# Designing a minibinder for a Paraglaciecola transcriptional regulator

The target is a transcriptional regulator from Paraglaciecola.

Target sequence: MHLRTRKVIRKPEIKALTGLSNTSYFEQINKGLTVPFFSIGARAVAVYEDEITTVTTARAAGKSDDELREIVKALIKLREQSANDLFKHLAA

Starting binder: NEDEEEKDRRIVERLREAIRFAKRLLRRFARSGDEEKARAAQAILNQLEPNLYFFLDEDEEEEQ

A model of the two together, with the target as the first chain:
Amino acid sequence: MHLRTRKVIRKPEIKALTGLSNTSYFEQINKGLTVPFFSIGARAVAVYEDEITTVTTARAAGKSDDELREIVKALIKLREQSANDLFKHLAA
Amino acid sequence: NEDEEEKDRRIVERLREAIRFAKRLLRRFARSGDEEKARAAQAILNQLEPNLYFFLDEDEEEEQ
């Protein structure tokens, strides 16, 4: 079985990787330009580190906001797809 | 700095207000048995609360 290990990151690492203020990062989520949070426990939220680096890499490559929105949609879809792939292996 | 902190506080206030409203809707629809609207209200709440928790996540805090 081949499983990819993904690092979850919280507020301090998100801000270090993006260089954005709290408000600016929240506005990026609302505009669809980065990924929404998921819960990791009692009032604790995170994203995957590779998602943040994907968005940053796309911006550094000069992608437009519309291109970023498509990348973000794909990242969100990948969350579900990775979970389904894992559950499929467990059921096998 | 103070400008950014003030923006954060305004967003937190709006998130708290929206969360309170969504909780009232959830309670109303649950009481009336409207499960589809109750699920929709719960979905809105699930979207809003993580954003509040991000703002409240700590690098400081205890001003309550």
């Amino acid at each position: 079985m081949h499983l990819r290990t993904r690092k979850v990151i919280r507020k301090p690492e998100i801000k270090a990787l993006t260089g954005l203020s709290n408000t600016s990062y929240f506005e990026q989520i609302n505009k669809g330009l980065t990924v929404p949070f998921f819960s990791i426990g009692a009032r604790a939220v995170a994203v995957y580190e590779d998602e943040i680096t994907t968005v940053t890499t796309a911006r550094a490559a000069g992608k437009s906001d519309d291109e970023l929105r498509e990348i973000v949609k794909a990242l969100i879809k990948l969350r579900e797809q990775s979970a389904n792939d894992l559950f499929k292996h467990l059921a096998a | 700095n103070e400008d950014e902190e003030e923006k954060d506080r305004r967003i937190v206030e709006r998130l708290r207000e929206a969360i309170r409203f969504a909780k009232r809707l959830l309670r109303r629809f649950a009481r009336s048995g409207d499960e589809e609207k109750a699920r929709a209200a719960q979905a809105i709440l699930n979207q809003l609360e993580p954003n509040l928790y991000f703002f409240l996540d700590e690098d400081e805090e205890e001003e309550q």

Every structure and binding verdict here comes from computation rather than experiment.

## The second helix and its neighbors

In the model, do the binder changes N1H, N51T, Y53D and D57T tighten or loosen the complex?

Result: They loosen it greatly, leaving no reliable pose. In the starting binder, N1 makes no lasting contact, N51 rests on target F26, Y53 lies against target R43 and V45, and D57 forms a salt bridge with target R10. Trading an aromatic ring for a charge beside a valine could be costly, but the four effects cannot be separated. The starting design remains the parent, the best design so far and the base for the next variant.

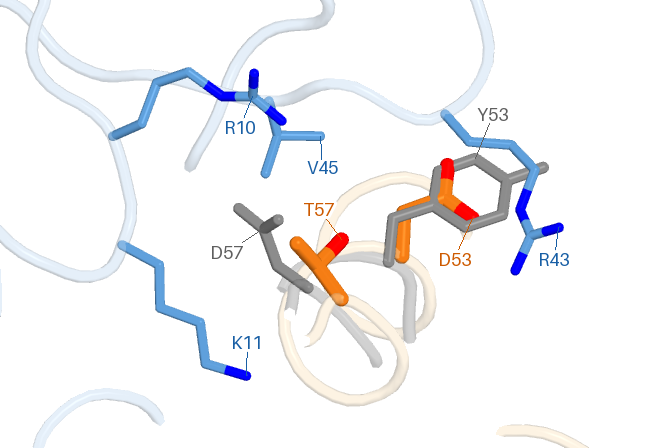
D57T and Y53D near target R10, K11, R43 and V45, with old side chains in gray, new ones in orange and target residues in blue. Throughout, dashed lines are the polar contacts of just the one model drawn; the text counts only contacts that most of the models share.

True or false: D8Y, N51I, Y53Q and F55S together are predicted to favor binding.

Result: False; they strongly disfavor it, and the model cannot place the binder with confidence. The parent's D8, in the first helix, hydrogen-bonds to target N22 and T23, while its F55 covers those two residues and target F26. Serine is too small to replace that ring, which may be part of the problem.

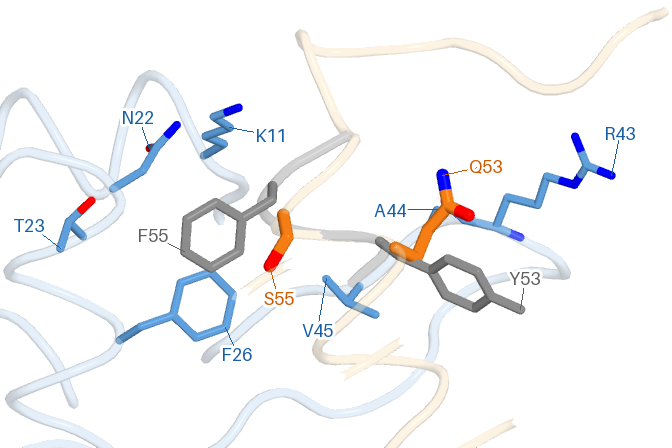
F55S and Y53Q with target K11, N22, T23, F26, R43 and V45.

Does P50L make the binder stick better in the prediction?

Result: Yes, modelled binding improves. The proline, in the second helix, only grazes target F37 and V45, whereas leucine packs against both and reaches F38 and S39. Binder L15 also settles onto target F26, though binder E4 loses its hydrogen bond to target S21 and binder D57 stops packing against target K11. Leucine probably helps by covering more surface, and removing a proline may also steady the helix. This variant becomes the parent.

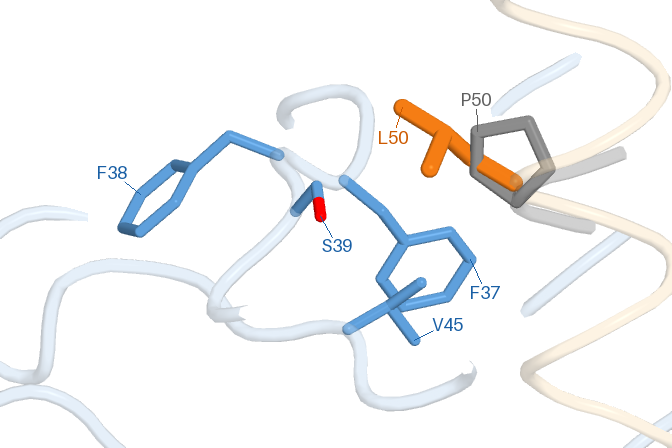
P50L beside target F37, F38, S39 and V45.

Is a variant with Q47N, N51D, Y53K and D57S expected to bind better or worse than the parent?

Result: Much worse, despite some new contacts. Binder K53 hydrogen-bonds to target S39 and the G41 backbone and lies along A42 to V45. However, binder S57 lacks the salt bridge to target R10, L50 slips off target F38, and D51 puts a charge against target F26. Holding a carboxylate against a nonpolar ring may cost more than the new bonds return.

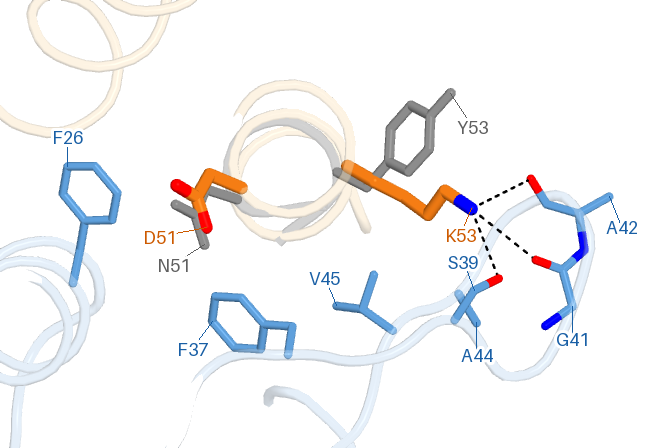
Y53K and N51D with target F26, F37, S39, G41 and V45.

## Around target T23 and F26

Going by the predictions, should L15E, N51S and F55Y go into an affinity-maturation round?

Result: No; the set seems to undermine binding badly, and no dependable pose emerges. All three binder positions touch target F26 in the parent. Making one charged, one smaller and one more polar plausibly spoils the nonpolar shell around that ring.

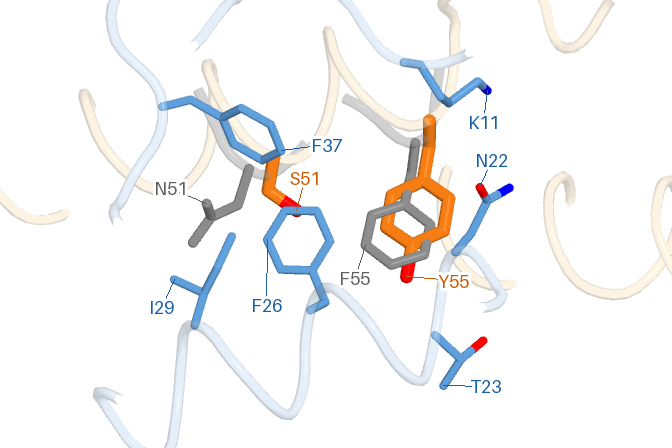
F55Y and N51S near target N22, T23, F26, I29 and F37.

Do K7Y, I11H and E58S tighten or loosen the modelled complex?

Result: They loosen it sharply. Binder Y7 leans on target T23, which the lysine only brushed, H11 touches target T23 and F26 as the isoleucine did, and S58 stays at the margin. The contacts do not explain the drop, although histidine may be too polar for this spot.

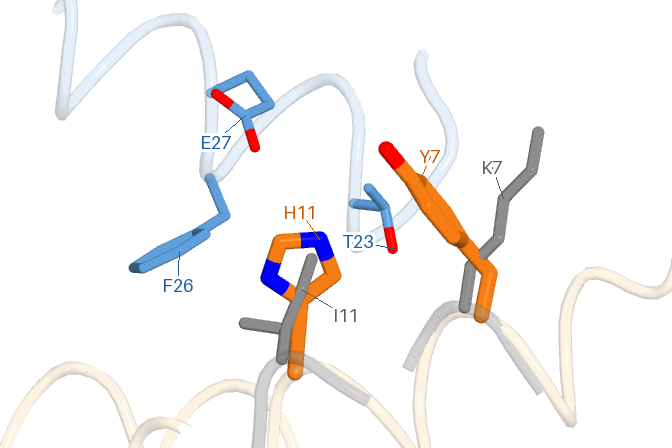
I11H and K7Y beside target T23, F26 and E27.

## The target's strands and K11

True or false: in the model, L50A, D57G and E60D would favor binding.

Result: False; predicted binding falls steeply, with no trustworthy pose. Alanine is too short to span target F37, F38, S39 and V45 as leucine does. Glycine removes the side chain that pairs with target R10 and may make the binder's loop floppier. Binder E60 hardly reaches target P12, so it is the least likely culprit.

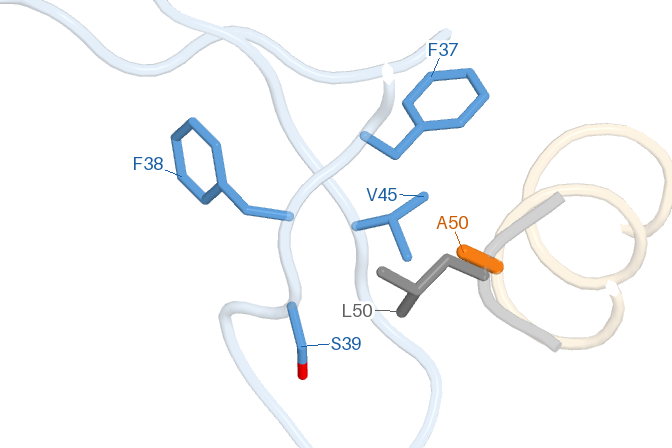
L50A with target F37, F38, S39 and V45.

Would L50F, N51V, F54D and D59E help the binder hold on, according to the model?

Result: No, binding is predicted to be far worse, and the pose is uncertain. The parent's F54 sits among target K11, N22, Y25 and F37. Aspartate replaces that broad ring with a small charged group, a likely liability, though the bulkier F50 could also contribute.

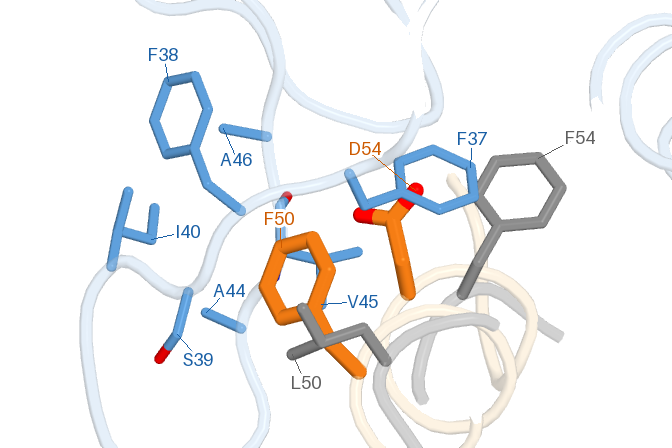
F54D and L50F laid onto the parent's pose, near target F37, F38, S39 and V45.

Should we expect better or worse binding from D8G, Q47E, N51Q and F54V?

Result: Far worse in the model, which finds no convincing placement. Glycine cannot make binder D8's side-chain hydrogen bonds to target N22 and T23, and valine has much less reach than F54. Both also tend to destabilize helices, so the fold may suffer along with the interface.

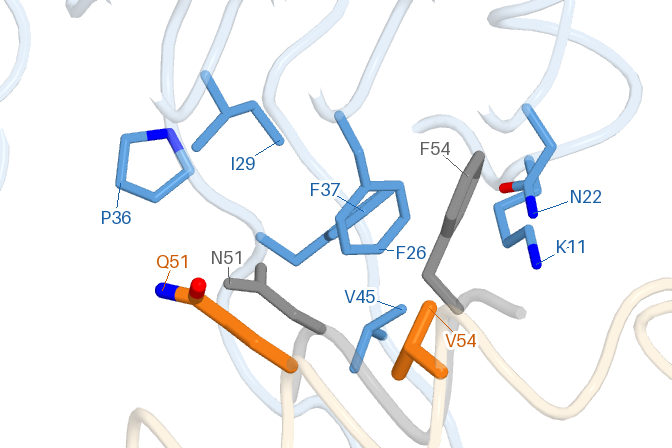
F54V and N51Q among target K11, N22, F26, F37 and V45.

Do the predictions support taking Q47N, L50N and F54Y into affinity maturation?

Result: Yes; together they seem to boost binding. Binder N50 gives up some of leucine's packing but hydrogen-bonds to the backbone of target F37 and still touches V45. Binder Y54 keeps the backbone hydrogen bond to target K11 and packs against K11, N22 and F37, though no longer Y25. Binder N47 makes no lasting contact. An amide suits exposed backbone, so the new bond is a plausible source of the gain, but no variant isolates it. All three changes carry forward.

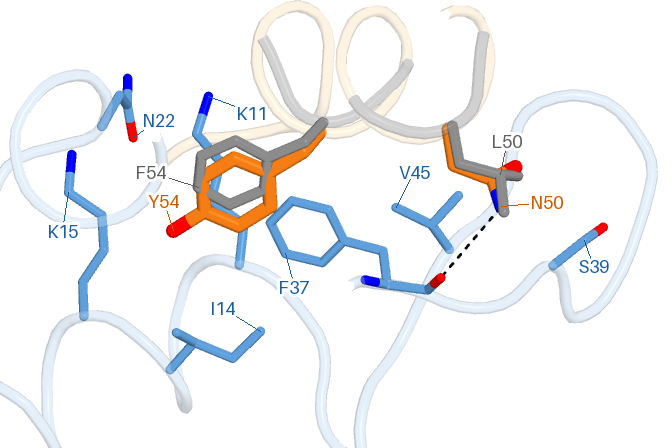
F54Y and L50N with target K11, N22, F37, S39 and V45.

What do E4A, Y54D, E58G and D59L do to the computed complex?

Result: They loosen it drastically, and no clear pose remains. Binder E4 and E58 are peripheral in the parent, but D59 forms salt bridges with target K11 and K15, which leucine cannot do. Aspartate also removes the ring at binder position 54, a loss shared with two earlier variants that fared as poorly.

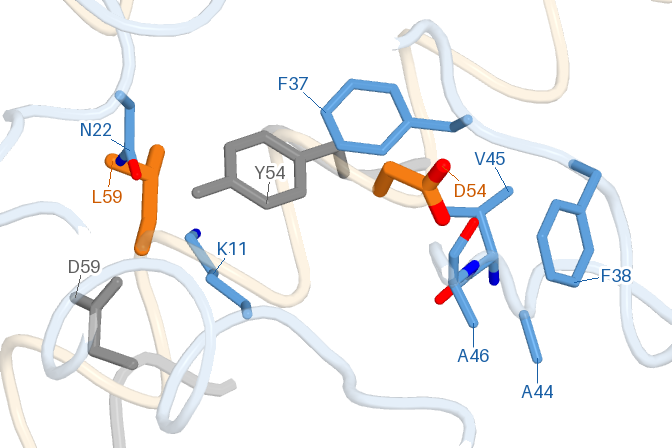
Y54D and D59L laid onto the parent's pose, near target K11, N22, F37 and V45.

## Where both helices meet the target

True or false: V12I, E49K and F55M should improve predicted binding.

Result: False; they weaken it. Binder positions 12 and 49 make no steady contact before or after. Binder M55 still touches target N22 and F26 but loses T23 and the backbone hydrogen bond to K11. Nearby, binder D8 loses its bond to target T23, L15 leaves target F26, and Y54 trades target N22 for F26. A flexible methionine may brace this region less well than a flat ring.

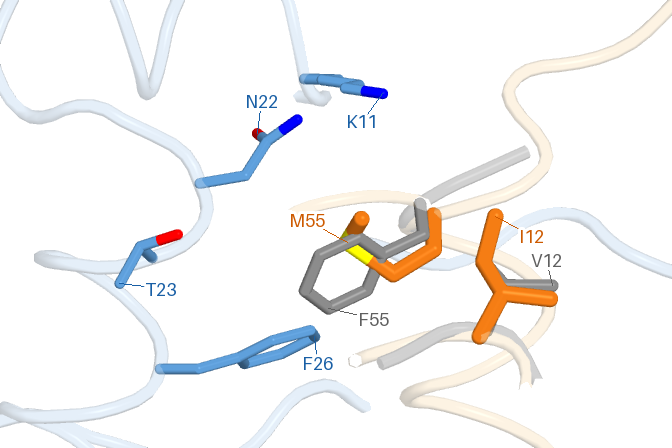
F55M and V12I with target K11, N22, T23 and F26.

Is the binder predicted to stick better with I11V, R14Y, Y53V and D57T?

Result: Yes, modelled binding improves. Binder Y14 packs against target F26, where the arginine had no regular partner, and V11 keeps F26 while letting go of T23. Binder V53 touches target R43, A44 and V45, whereas the parent's tyrosine reaches only R43. Binder T57 drops the salt bridge to target R10 but retains the packing and backbone bond with K11, while binder F55 loses its own bond to K11. The added nonpolar contact probably outweighs these losses, though the credit belongs to the set. This is the new parent.

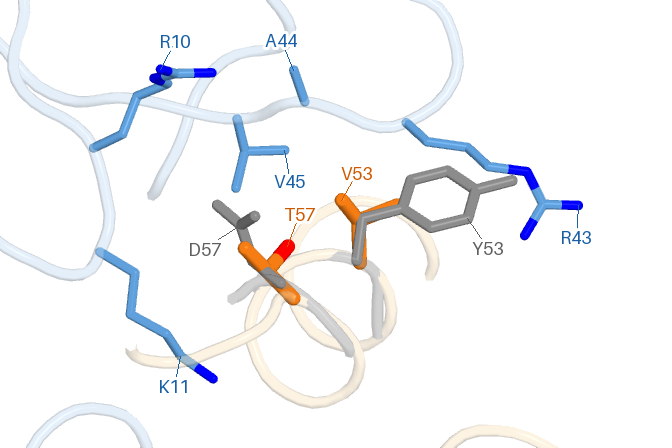
Y53V and D57T beside target R10, K11, R43, A44 and V45.

Does a variant carrying Y54W, F55Q and T57A bind better or worse in the model?

Result: Much worse. Binder W54 reaches further than tyrosine, adding target I14, K15 and Y25 and a hydrogen bond to the N22 backbone, and A57 keeps threonine's contacts. But binder Q55 touches only target N22, abandoning T23 and F26. Losing the binder's F55 ring is a likely cause, although strain from the tryptophan cannot be excluded.

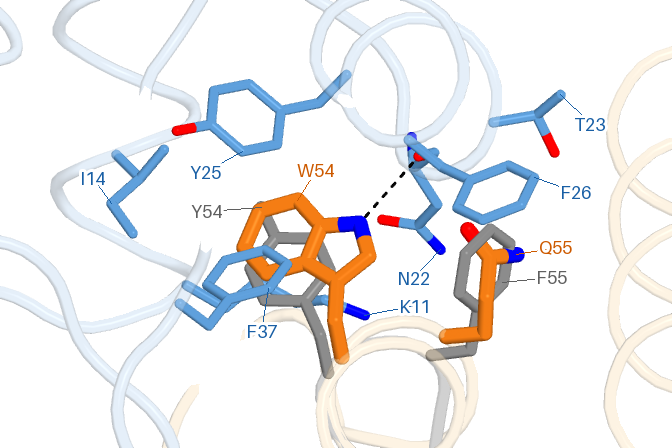
Y54W and F55Q among target K11, I14, N22, T23, Y25 and F26.

On computed evidence, does N51W belong in an affinity-maturation round?

Result: No; it seems to undermine binding severely. Asparagine touches only target F26, while tryptophan spreads across Y25, F26, I29 and F37. Yet two hydrogen bonds disappear, from binder D8 to target T23 and from binder N50 to the target F37 backbone. The large ring may nudge both helices out of position. Here a single change adds packing and still makes the design worse.

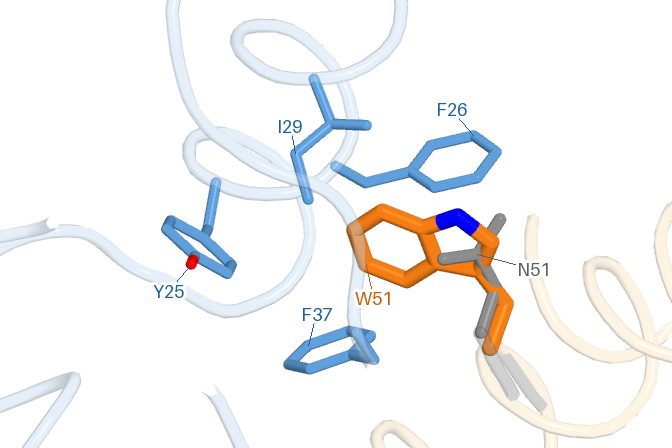
N51W against target Y25, F26, I29 and F37.

Is the modelled complex tighter or looser with D8N, F55Y and E58I?

Result: Far looser. Binder Y55 gains hydrogen bonds to target T23, but N8 keeps only its T23 bond and loses target N22, as does binder Y54. Binder I58 has no steady partner. The weakened hold on target N22 may matter more than anything the new hydroxyl offers.

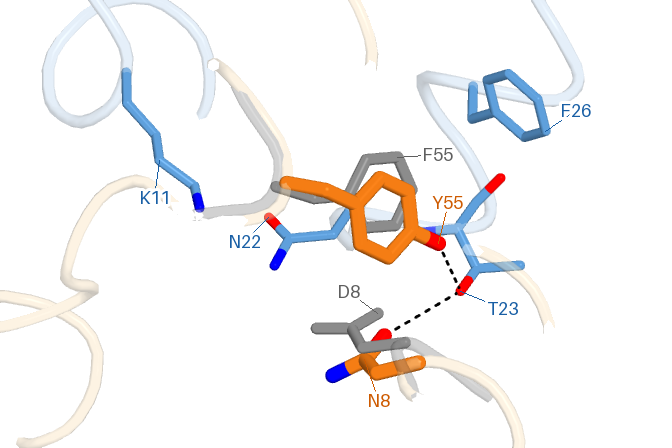
F55Y and D8N near target K11, N22, T23 and F26.

## Edges of the interface and the end of the second helix

True or false: E4D would favor binding in the model.

Result: False; predicted binding is essentially unaffected. Either acid at this first-helix position merely skims target S21. A salt bridge appears between binder E61 and target R10 without evident benefit, and the parent stays.

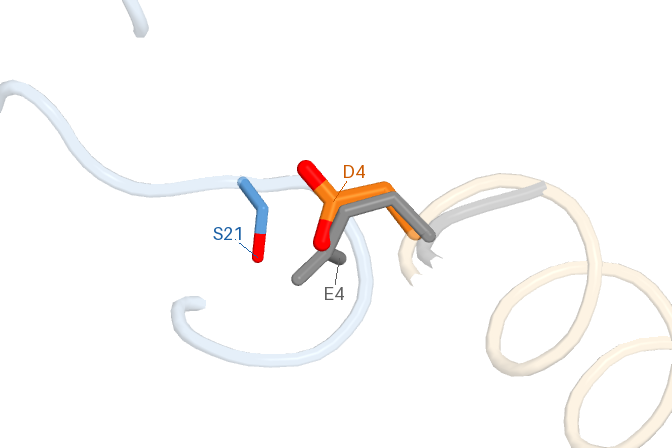
E4D next to target S21.

Does D59Q give the binder a better predicted grip?

Result: No, modelled binding stays roughly where it was. The loop aspartate forms salt bridges with target K11 and K15, while glutamine only brushes them. Such pairs are probably exposed to water and worth little here. The parent keeps D59.

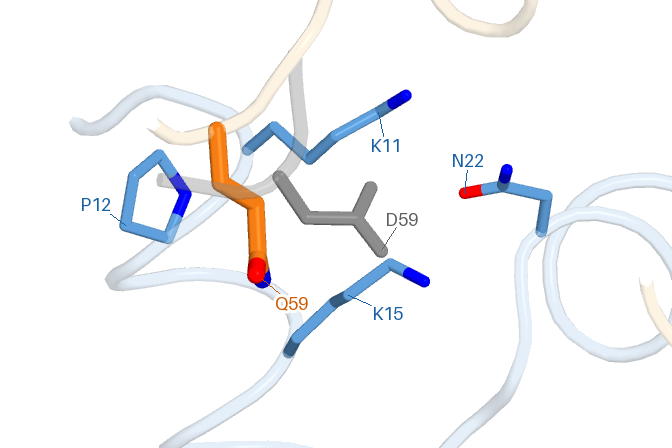
D59Q with target K11, P12, K15 and N22.

How does a variant with N50Q, Y54R and F55M compare with the parent in predicted binding?

Result: It is far worse, with no reliable pose in the model. Glutamine lengthens the side chain that bonds to the target F37 backbone, arginine brings a positive charge next to target K11, and methionine replaces the ring against target F26. Losing both neighboring aromatics is a plausible cause.

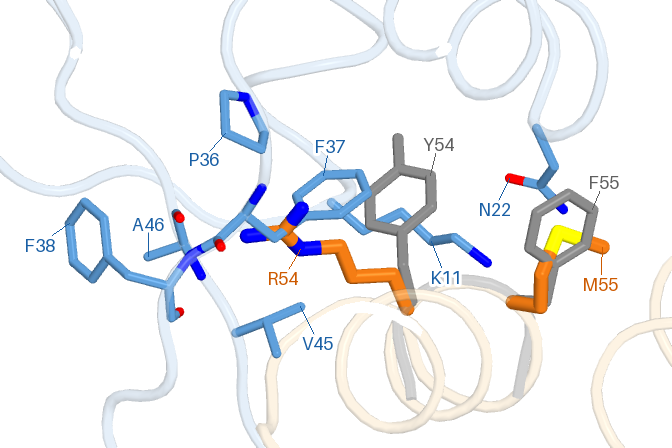
Y54R and F55M laid onto the parent's pose, near target K11, N22, F37 and V45.

## What this target wants

The best design overall is the parent that emerged from I11V, R14Y, Y53V and D57T, and it also carries Q47N, P50N and F54Y. It is predicted to bind far better than the starting design, with a confidently modelled interface.

Final binder: NEDEEEKDRRVVEYLREAIRFAKRLLRRFARSGDEEKARAAQAILNNLENNLVYFLTEDEEEEQ

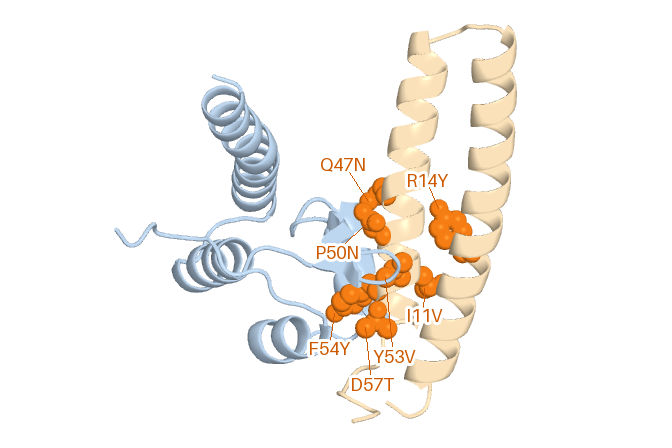
The final complex, with the target in pale blue, the binder in pale orange and side chains that differ from the start as orange spheres.

The predictions favor a largely nonpolar shell around target F26, built from binder V11, Y14, L15 and F55, with a modest asparagine at 51. They also favor neighboring aromatic rings: tyrosine or phenylalanine at binder 54, against target K11, N22 and F37, and phenylalanine at 55. Every variant that replaces F55 or removes the ring at 54 fares worse, though each includes other changes.

Along the target's strands, binder position 50 does better with leucine than proline, and the best design uses asparagine there to bond to the target F37 backbone. Valine at binder 53 fits against target R43 to V45. Binder D8 is worth keeping for its hydrogen bonds to target N22 and T23, while position 57 can hold target K11 through a backbone hydrogen bond without needing a charge.

The predictions argue against tryptophan at binder 51 and, less directly, against acids beside target F26 or in place of the ring at binder 54. Salt bridges from the binder's loop to target R10, K11 and K15 appear to add little, and extra contacts seem a poor trade when they disturb the central packing and hydrogen bonds.